The target is a Paenibacillus protein containing a translation elongation factor EFTu/EF1A C-terminal domain.

Target sequence (residues named without a prefix): MLLLTASISYENVPFNISVKMRPSIDFGNGFSYSGIITPADKIEMFIMNKWYTVDINMFTVDEEVFGSISEMVKKGCIFKMKAGNNVVGRGRIIDFLFIQ

Starting antibody Fv (heavy chain H: and light chain L:, each numbered sequentially): VH: QVQLVQSGAEVKKPGSSVKVSCKASGYSFLIFSINWVRQAPGQGLEWMGRIGLRRGKTDYNGKFKGRVTITADKSTSTAYMELSSLRSEDTAVYYCARYNPDTGGLHYWGQGTLVTVSS VL: DIVMTQTPLSLPVTPGEPASISCRSSKSLDDLKNYVGVYWYLQKPGQSPQLLIYQVSDRASGVPDRFSGSGSGTDFTLKISRVEAEDVGVYYCAQKLRYTITFGGGTKVEIK

Predicted starting complex, target first:
Amino acid sequence: MLLLTASISYENVPFNISVKMRPSIDFGNGFSYSGIITPADKIEMFIMNKWYTVDINMFTVDEEVFGSISEMVKKGCIFKMKAGNNVVGRGRIIDFLFIQ
Amino acid sequence: QVQLVQSGAEVKKPGSSVKVSCKASGYSFLIFSINWVRQAPGQGLEWMGRIGLRRGKTDYNGKFKGRVTITADKSTSTAYMELSSLRSEDTAVYYCARYNPDTGGLHYWGQGTLVTVSS
Amino acid sequence: DIVMTQTPLSLPVTPGEPASISCRSSKSLDDLKNYVGVYWYLQKPGQSPQLLIYQVSDRASGVPDRFSGSGSGTDFTLKISRVEAEDVGVYYCAQKLRYTITFGGGTKVEIK
């Protein structure tokens, strides 16, 4: 399980995004991974084009997957957020922890 | 298109071994893991173990540790499950299934391989 | 070791009626930053299992919205709001802890 602390912004969407929404996270390797987003502040919605500090639980990233993405999972690295094939935002890694 | 194609049905005697193959296609073989799940006639699903395809790391259900060996051949994109010291209770359909990092579940399954253990 | 206990074992249903399947774990499954590794699978007659629900309540791609999952702690439920003939088969809950998967005993759904 890969835990991220990140700064994220939803962009190019027609409405505010519920904190319960689970985007796919794309580190730029051609694959996407499910993440559970928990904002640092108590909010119900993400406002478009605003930056938020969040925790992201990348629960599908096991040892095999982490081994393939570890060079892209570093402090300061940028990732895309997707809904289906559409990029709906981006984020920047603040910190991470891989739990076996 | 992702496919997992398993070897054909086998009839075995008690005390022997069986090795079931699972050939994968339609995805990058090294990024994902293969799991093995069996189902005795009229019974439920039972997880046997898995192999990570990047490093060859295995994890087994403790019930089967010592009798089950899971391997992979990267050059042929094929995983194998070998069960030794067969008993009549090992009569089952054996499935391979791919870990899906999108959901964390087993999304793609082989067609199953019937192994019958009889004297 | 975690044990997943399903009830009922058999569930005869009339088409168009709702169905509900219960799954109980021997240990609480709530932890680790809102992740709960509970999954639901359907095995239709003569077929390999298929994933229906992951992470308690999320539908896998292509799964109709008449299927819904819920629960927390030790108690989890799969509901079918309106059973169709194609929904017959055996439903399995499963817990995933790290790499280990533990299946429930199954619930056979059949048309009466």

All structures and binding effects here are computed predictions, not measurements.

How does binding shift, if at all, with L:Tyr35Asn?

It is predicted to shift sharply downward. In the parent sequence, this CDR-L1 tyrosine rests against target Phe59, and the variant yields no reliable model of the complex. A small, polar amide is probably a poor substitute for a ring beside that hydrophobic residue.

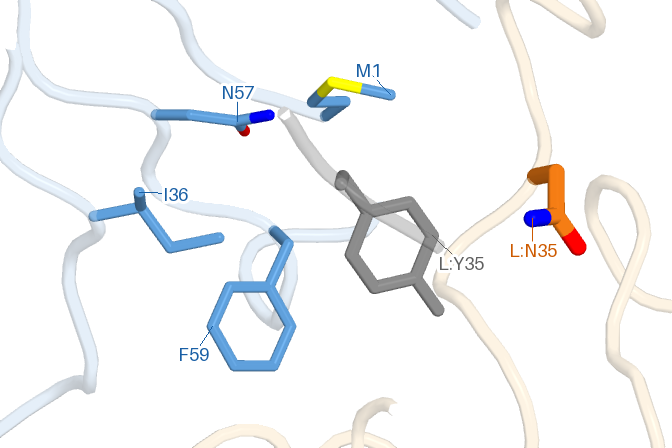
L:Tyr35Asn is overlaid on the parent pose near Ile36 and Phe59, with the old side chain gray, the new one orange and target residues blue. The close-ups each come from a single predicted structure, whose polar contacts are dashed; some don't hold up in repeat predictions, and the text doesn't count them.

Does H:Tyr99Glu/L:Tyr35Asn/L:Tyr54Phe represent an improvement in binding?

No, a large predicted regression. H:Tyr99 originally contacts target Thr60 and Asp62, while both light-chain tyrosines meet Phe59. The variant cannot be placed with confidence. Glutamate might repel Asp62, but L:Tyr35Asn is so damaging alone that the other replacements cannot be judged.

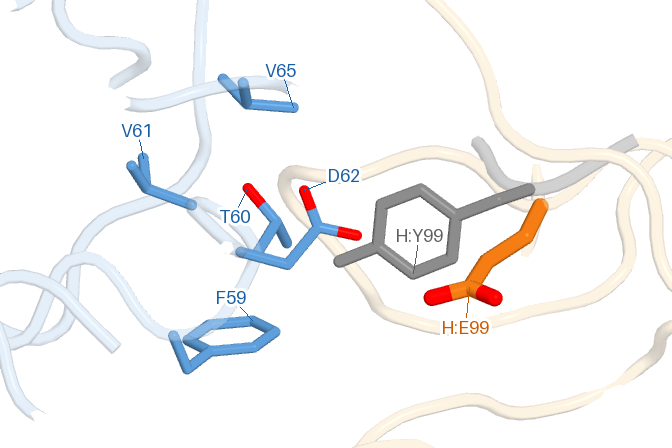
H:Tyr99Glu is overlaid on the parent pose near target Thr60, Asp62 and Val65.

Would you expect H:Pro101Leu/L:Lys33Tyr to destabilise the complex?

No, the complex is predicted to be stabilised, and this becomes the parent sequence. In CDR-H3, leucine keeps proline's contacts with target Tyr33, Thr60 and Val65, reaches Phe31, and adds a backbone-to-backbone hydrogen bond with Ser34, plausibly using the amide hydrogen that proline lacks. L:Tyr33 stays against Leu3 and picks up Ile99. Either replacement could account for the gain, which comes despite a lost salt bridge from H:Lys57 to Glu63.

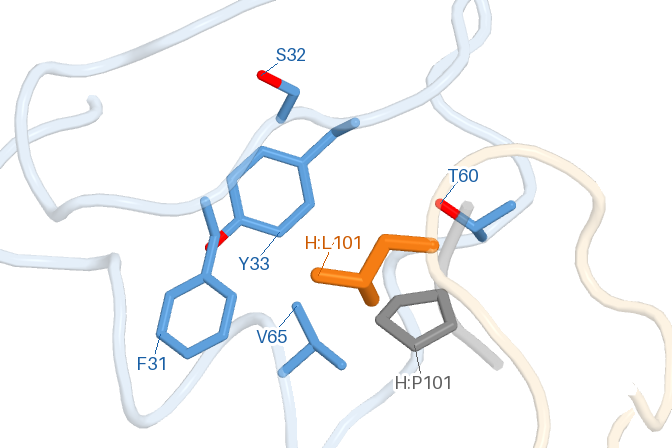
H:Pro101Leu is shown with target Phe31, Tyr33, Thr60 and Val65.

Which way, if any, does binding move with L:Tyr35Thr?

It moves downward in the prediction. Threonine still meets target Ile36 and Phe59, but nearby L:Leu32 loses its contact with Met1 and its backbone hydrogen bond to Asn57. The tyrosine may therefore help position the surrounding loop.

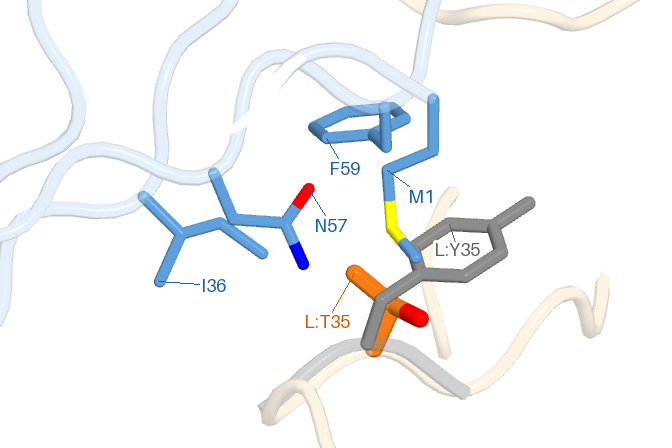
L:Tyr35Thr is shown with target Met1, Ile36, Asn57 and Phe59.

Is H:Ser28Pro/H:Ile31Phe/H:Tyr99His an improvement?

Yes, a predicted improvement, and all three replacements carry forward. In CDR-H1, proline lies against target Phe31, which serine only grazes. H:Phe31 trades isoleucine's contact with that residue for packing on Ser68 and a backbone hydrogen bond with Val65, and H:Phe32 also reaches Val65. Histidine largely gives up tyrosine's contacts with Asp62 and Val65, so a better CDR-H1 fit is a plausible, though unisolated, cause.

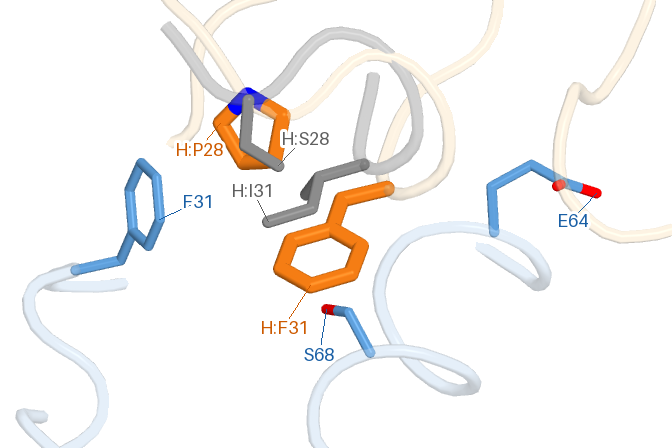
H:Ser28Pro and H:Ile31Phe are shown with target Phe31, Glu64 and Ser68.

Would H:Arg50Thr/L:Tyr33Phe/L:Tyr99Phe destabilise the complex?

Yes, it is predicted to be destabilised. Without its hydroxyl, L:Phe99 loses the hydrogen bond to the backbone of target Glu63, although it touches Val61 and Asp62. L:Phe33 keeps Leu3 and Ile99 but no longer packs against Asn57, and H:Thr50 loses arginine's faint contact with Glu64. Any of these losses could contribute.

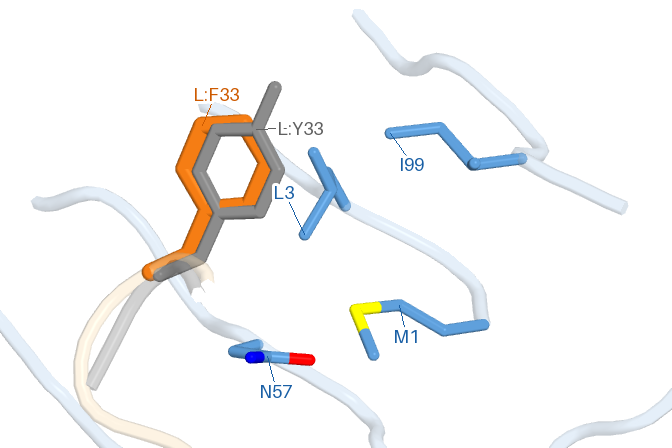
L:Tyr33Phe is shown with target Leu3, Asn57 and Ile99.

How does binding respond to H:Arg55Lys/L:Tyr33Gly/L:Tyr99Lys?

Predicted binding stays about level, and the parent sequence is kept. H:Lys55 loses the salt bridge to target Glu63, L:Gly33 retains only its backbone bond to Asn57, and L:Lys99 lets go of Asp62 and Glu63. New packing by H:Phe31 on target Phe31 and L:Tyr35 on Met1 may compensate, but the contacts do not fully explain this tolerance.

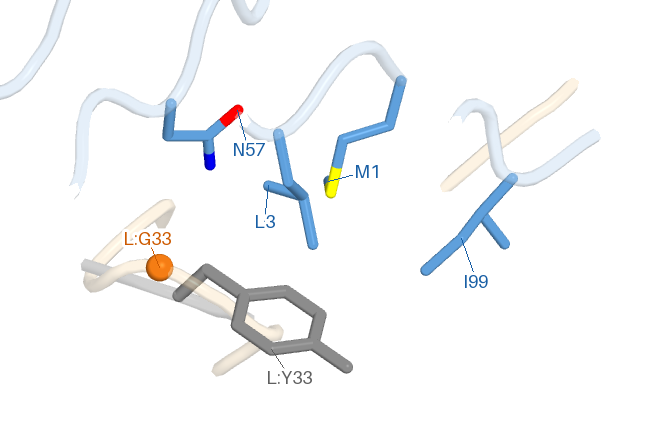
L:Tyr33Gly is shown with target Leu3, Asn57 and Ile99.

Does H:Phe31His/L:Tyr35Trp improve binding?

No, the computed result is a large regression, with no dependable bound arrangement. In the parent sequence, H:Phe31 meets target Val65 and Ser68, while L:Tyr35 lies against Ile36 and Phe59. Histidine is more polar and tryptophan may be too bulky, but their effects cannot be separated.

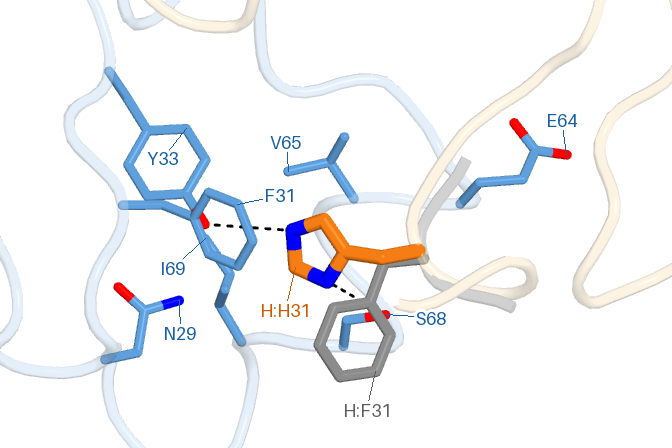
H:Phe31His is shown with target Phe31, Val65 and Ser68.

Would you expect H:Arg50Asn/H:Arg55Gly/H:Leu101Tyr to destabilise the complex?

Yes, strong destabilisation is predicted, and the antibody's placement becomes uncertain. Tyrosine may crowd the space that leucine fills among target Phe31, Tyr33 and Val65. Removing both arginines also takes positive charge away from Glu63 and Glu64, although the H:Arg55 salt bridge has already appeared dispensable in another combination.

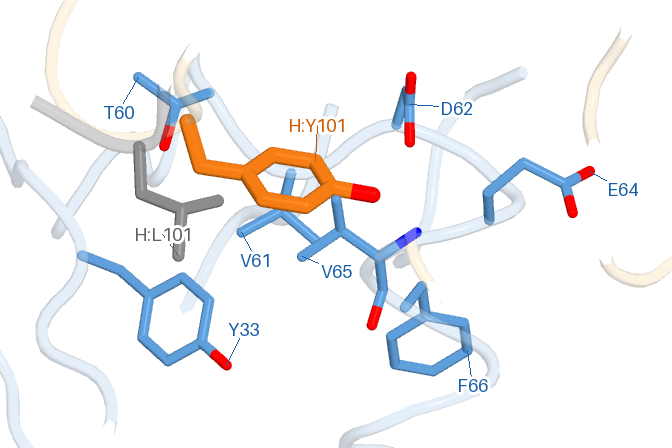
H:Leu101Tyr is overlaid on the parent pose near target Tyr33, Thr60 and Val65.

Does binding shift with H:Phe31Asp/H:Asp102His/H:Thr103Trp?

It shifts far downward in the prediction, leaving no trustworthy pose to inspect. Aspartate puts a charge where a ring meets target Ser68, histidine replaces a residue whose backbone bonds to Ser34, and tryptophan adds bulk where threonine just brushes Phe59 and Thr60. Charge burial and crowding are both possible causes.

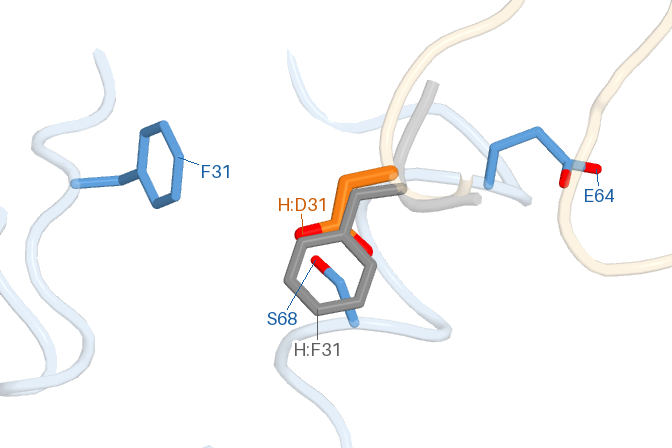
H:Phe31Asp is overlaid on the parent pose near target Phe31, Glu64 and Ser68.

Does H:Leu101Val/L:Asp58Tyr represent an improvement?

No, a predicted regression. The shorter valine keeps target Tyr33 and Val65 but falls short of Phe31, and neighbouring H:Asp102 loses its bond to Ser34. In CDR-L2, tyrosine exchanges the salt bridge with Arg22 for a hydrogen bond and packing. Both leucine's reach and aspartate's charge may matter.

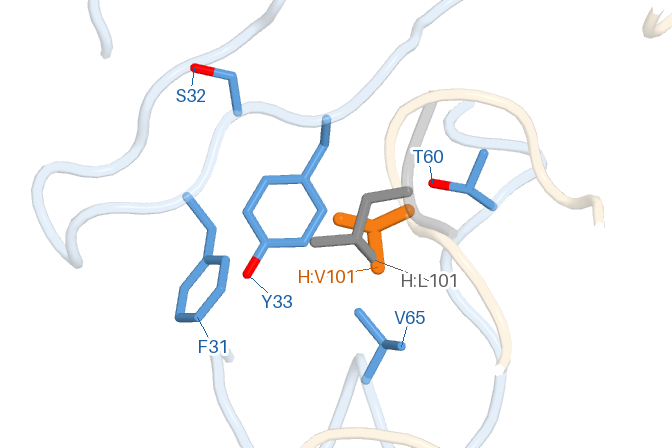
H:Leu101Val is shown with target Phe31, Tyr33 and Val65.

Is H:Asp102Glu/L:Leu32Ile/L:Asn34Gly likely to destabilise the complex?

No, the modelled complex is stabilised, and the variant becomes the parent sequence. H:Glu102 preserves the backbone bond to target Ser34, and L:Ile32 preserves the contacts with Met1 and Asn57. Glycine gives up a hydrogen bond to Thr38 and only skims Ile36. These contacts do not explain the gain, though glycine might let CDR-L1 relax.

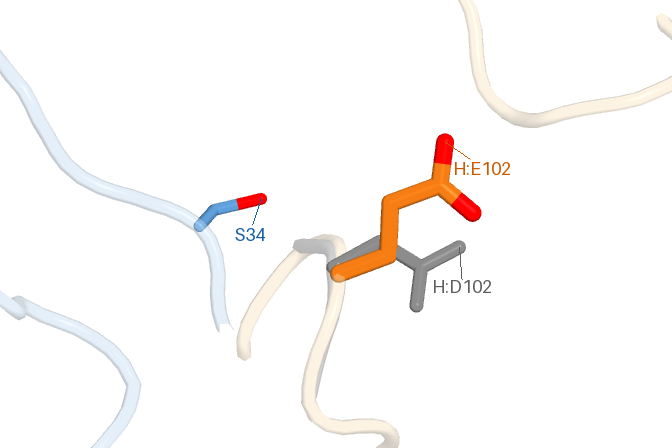
H:Asp102Glu is shown with target Ser34.

How does binding shift, if at all, with L:Asp58Trp/L:Arg98His/L:Tyr99Asn?

It is predicted to shift downward. Tryptophan spreads over target Arg22, Ile36 and Phe59 but cannot form aspartate's salt bridge. In CDR-L3, histidine keeps the hydrogen bond to Gln100, while asparagine nearly loses touch with Asp62. A salt bridge between H:Arg50 and Glu64 also disappears, suggesting that the added packing does not repay the losses.

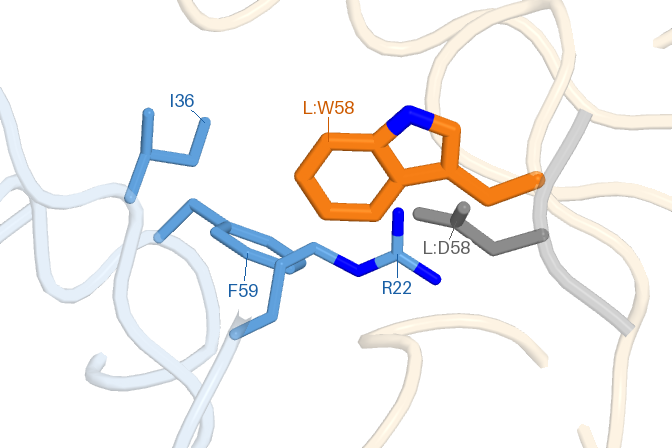
L:Asp58Trp is shown with target Arg22, Ile36 and Phe59.

Is H:Leu30Thr an improvement in binding?

Yes, a computed improvement, and it carries forward. Both side chains at this CDR-H1 position only graze target Glu64, and L:Tyr33 loses its contact with Ile99, so the contacts offer no explanation. A smaller, polar residue may simply suit the edge of the interface.

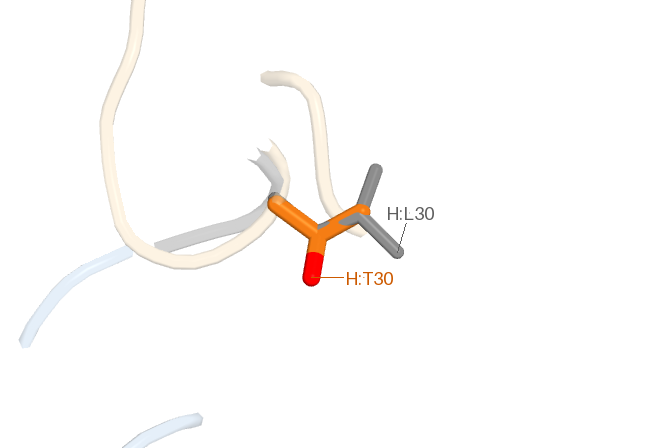
H:Leu30Thr is shown with no target residue near enough to draw.

Would H:Pro28Leu/H:Phe32Arg/L:Tyr33Leu destabilise the complex?

Yes, it is predicted to be greatly destabilised. H:Leu28 scarcely reaches target Phe31, and arginine abandons the packing of H:Phe32 against Phe31 and Val65. L:Leu33 still meets Leu3 and Asn57 but loses its backbone bond to the latter, and the H:Arg50 bridge to Glu64 breaks. Uncovering the hydrophobic patch probably contributes.

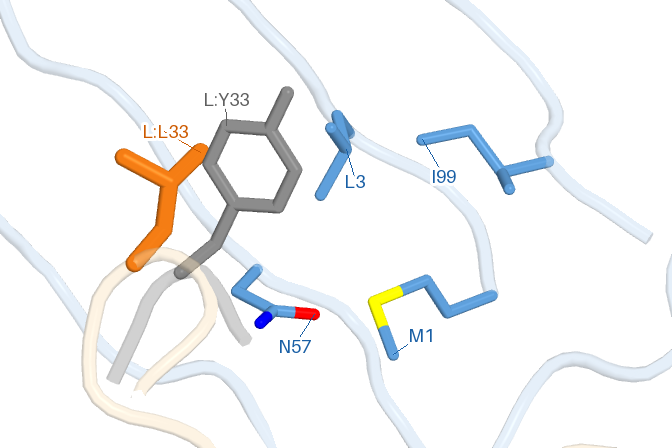
L:Tyr33Leu is shown with target Leu3, Asn57 and Ile99.

Which way, if any, does H:Lys57Arg move binding?

Predicted binding hardly moves, so the parent sequence stays. In CDR-H2, lysine only brushes target Glu63, whereas arginine forms a hydrogen bond to Gln100. That bond may offer little over the ones both partners could make with water.

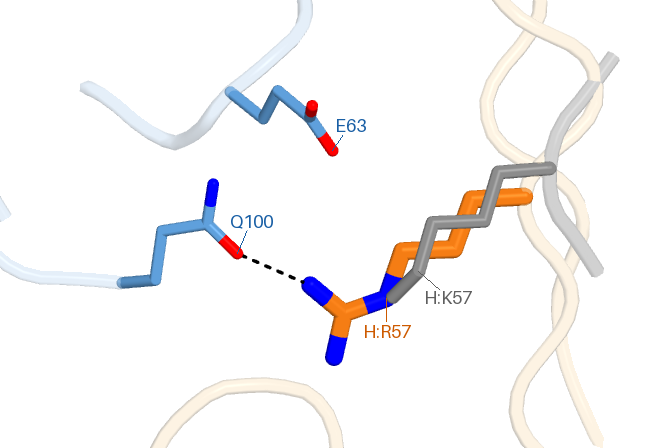
H:Lys57Arg is shown with target Glu63 and Gln100.

Does H:Phe31Ile/H:His99Arg improve binding?

No, a predicted regression. Isoleucine retains the contacts with target Phe31 and Ser68, and arginine turns histidine's faint contacts into a salt bridge with Asp62 and a hydrogen bond to the Thr60 backbone. However, H:Phe32 stops packing against Val65, as does L:Arg98 against Gln100. Accommodating the new residues may cost more than their bonds return.

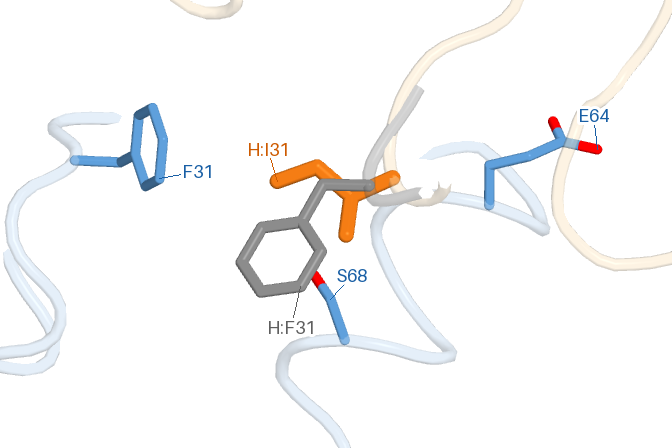
H:Phe31Ile is shown with target Phe31, Glu64 and Ser68.

Which design comes out best overall?

It carries H:Ser28Pro/H:Leu30Thr/H:Ile31Phe/H:Tyr99His/H:Pro101Leu/H:Asp102Glu/L:Leu32Ile/L:Lys33Tyr/L:Asn34Gly. It is predicted to bind far better than the starting antibody, with a confidently modelled interface.

Its sequence is: VH: QVQLVQSGAEVKKPGSSVKVSCKASGYPFTFFSINWVRQAPGQGLEWMGRIGLRRGKTDYNGKFKGRVTITADKSTSTAYMELSSLRSEDTAVYYCARHNLETGGLHYWGQGTLVTVSS VL: DIVMTQTPLSLPVTPGEPASISCRSSKSLDDIYGYVGVYWYLQKPGQSPQLLIYQVSDRASGVPDRFSGSGSGTDFTLKISRVEAEDVGVYYCAQKLRYTITFGGGTKVEIK

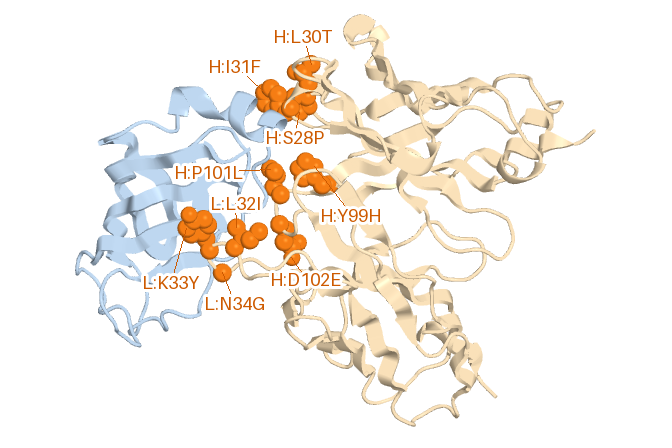
The whole final complex shows the target in pale blue, the binder in pale orange and side chains that differ from the start as orange spheres.

What does this target want from a binder?

The predictions favour hydrophobic cover for target Phe31, Tyr33 and Val65, supplied by H:Pro28, the rings of H:Phe31 and H:Phe32, and H:Leu101, with a small, polar H:Thr30 at the edge. They also favour L:Tyr35 against Phe59, alongside framework residue L:Tyr54. Backbone hydrogen bonds tie H:Leu101 and H:Glu102 to Ser34, and L:Ile32 and L:Tyr33 to Asn57. Around these, the preferred design pairs acidic L:Asp58 with Arg22 and basic H:Arg50 with Glu64, and keeps the L:Tyr99 hydroxyl for the Glu63 backbone.

The clearest thing to avoid is a small, polar residue in place of L:Tyr35. Less certainly, because the replacements come in groups, the predictions discourage charges in place of H:Phe31 or H:Phe32, shorter or bulkier substitutes for H:Leu101, and aromatic substitutes for L:Asp58. An extra hydrogen bond or salt bridge does not by itself ensure better predicted binding.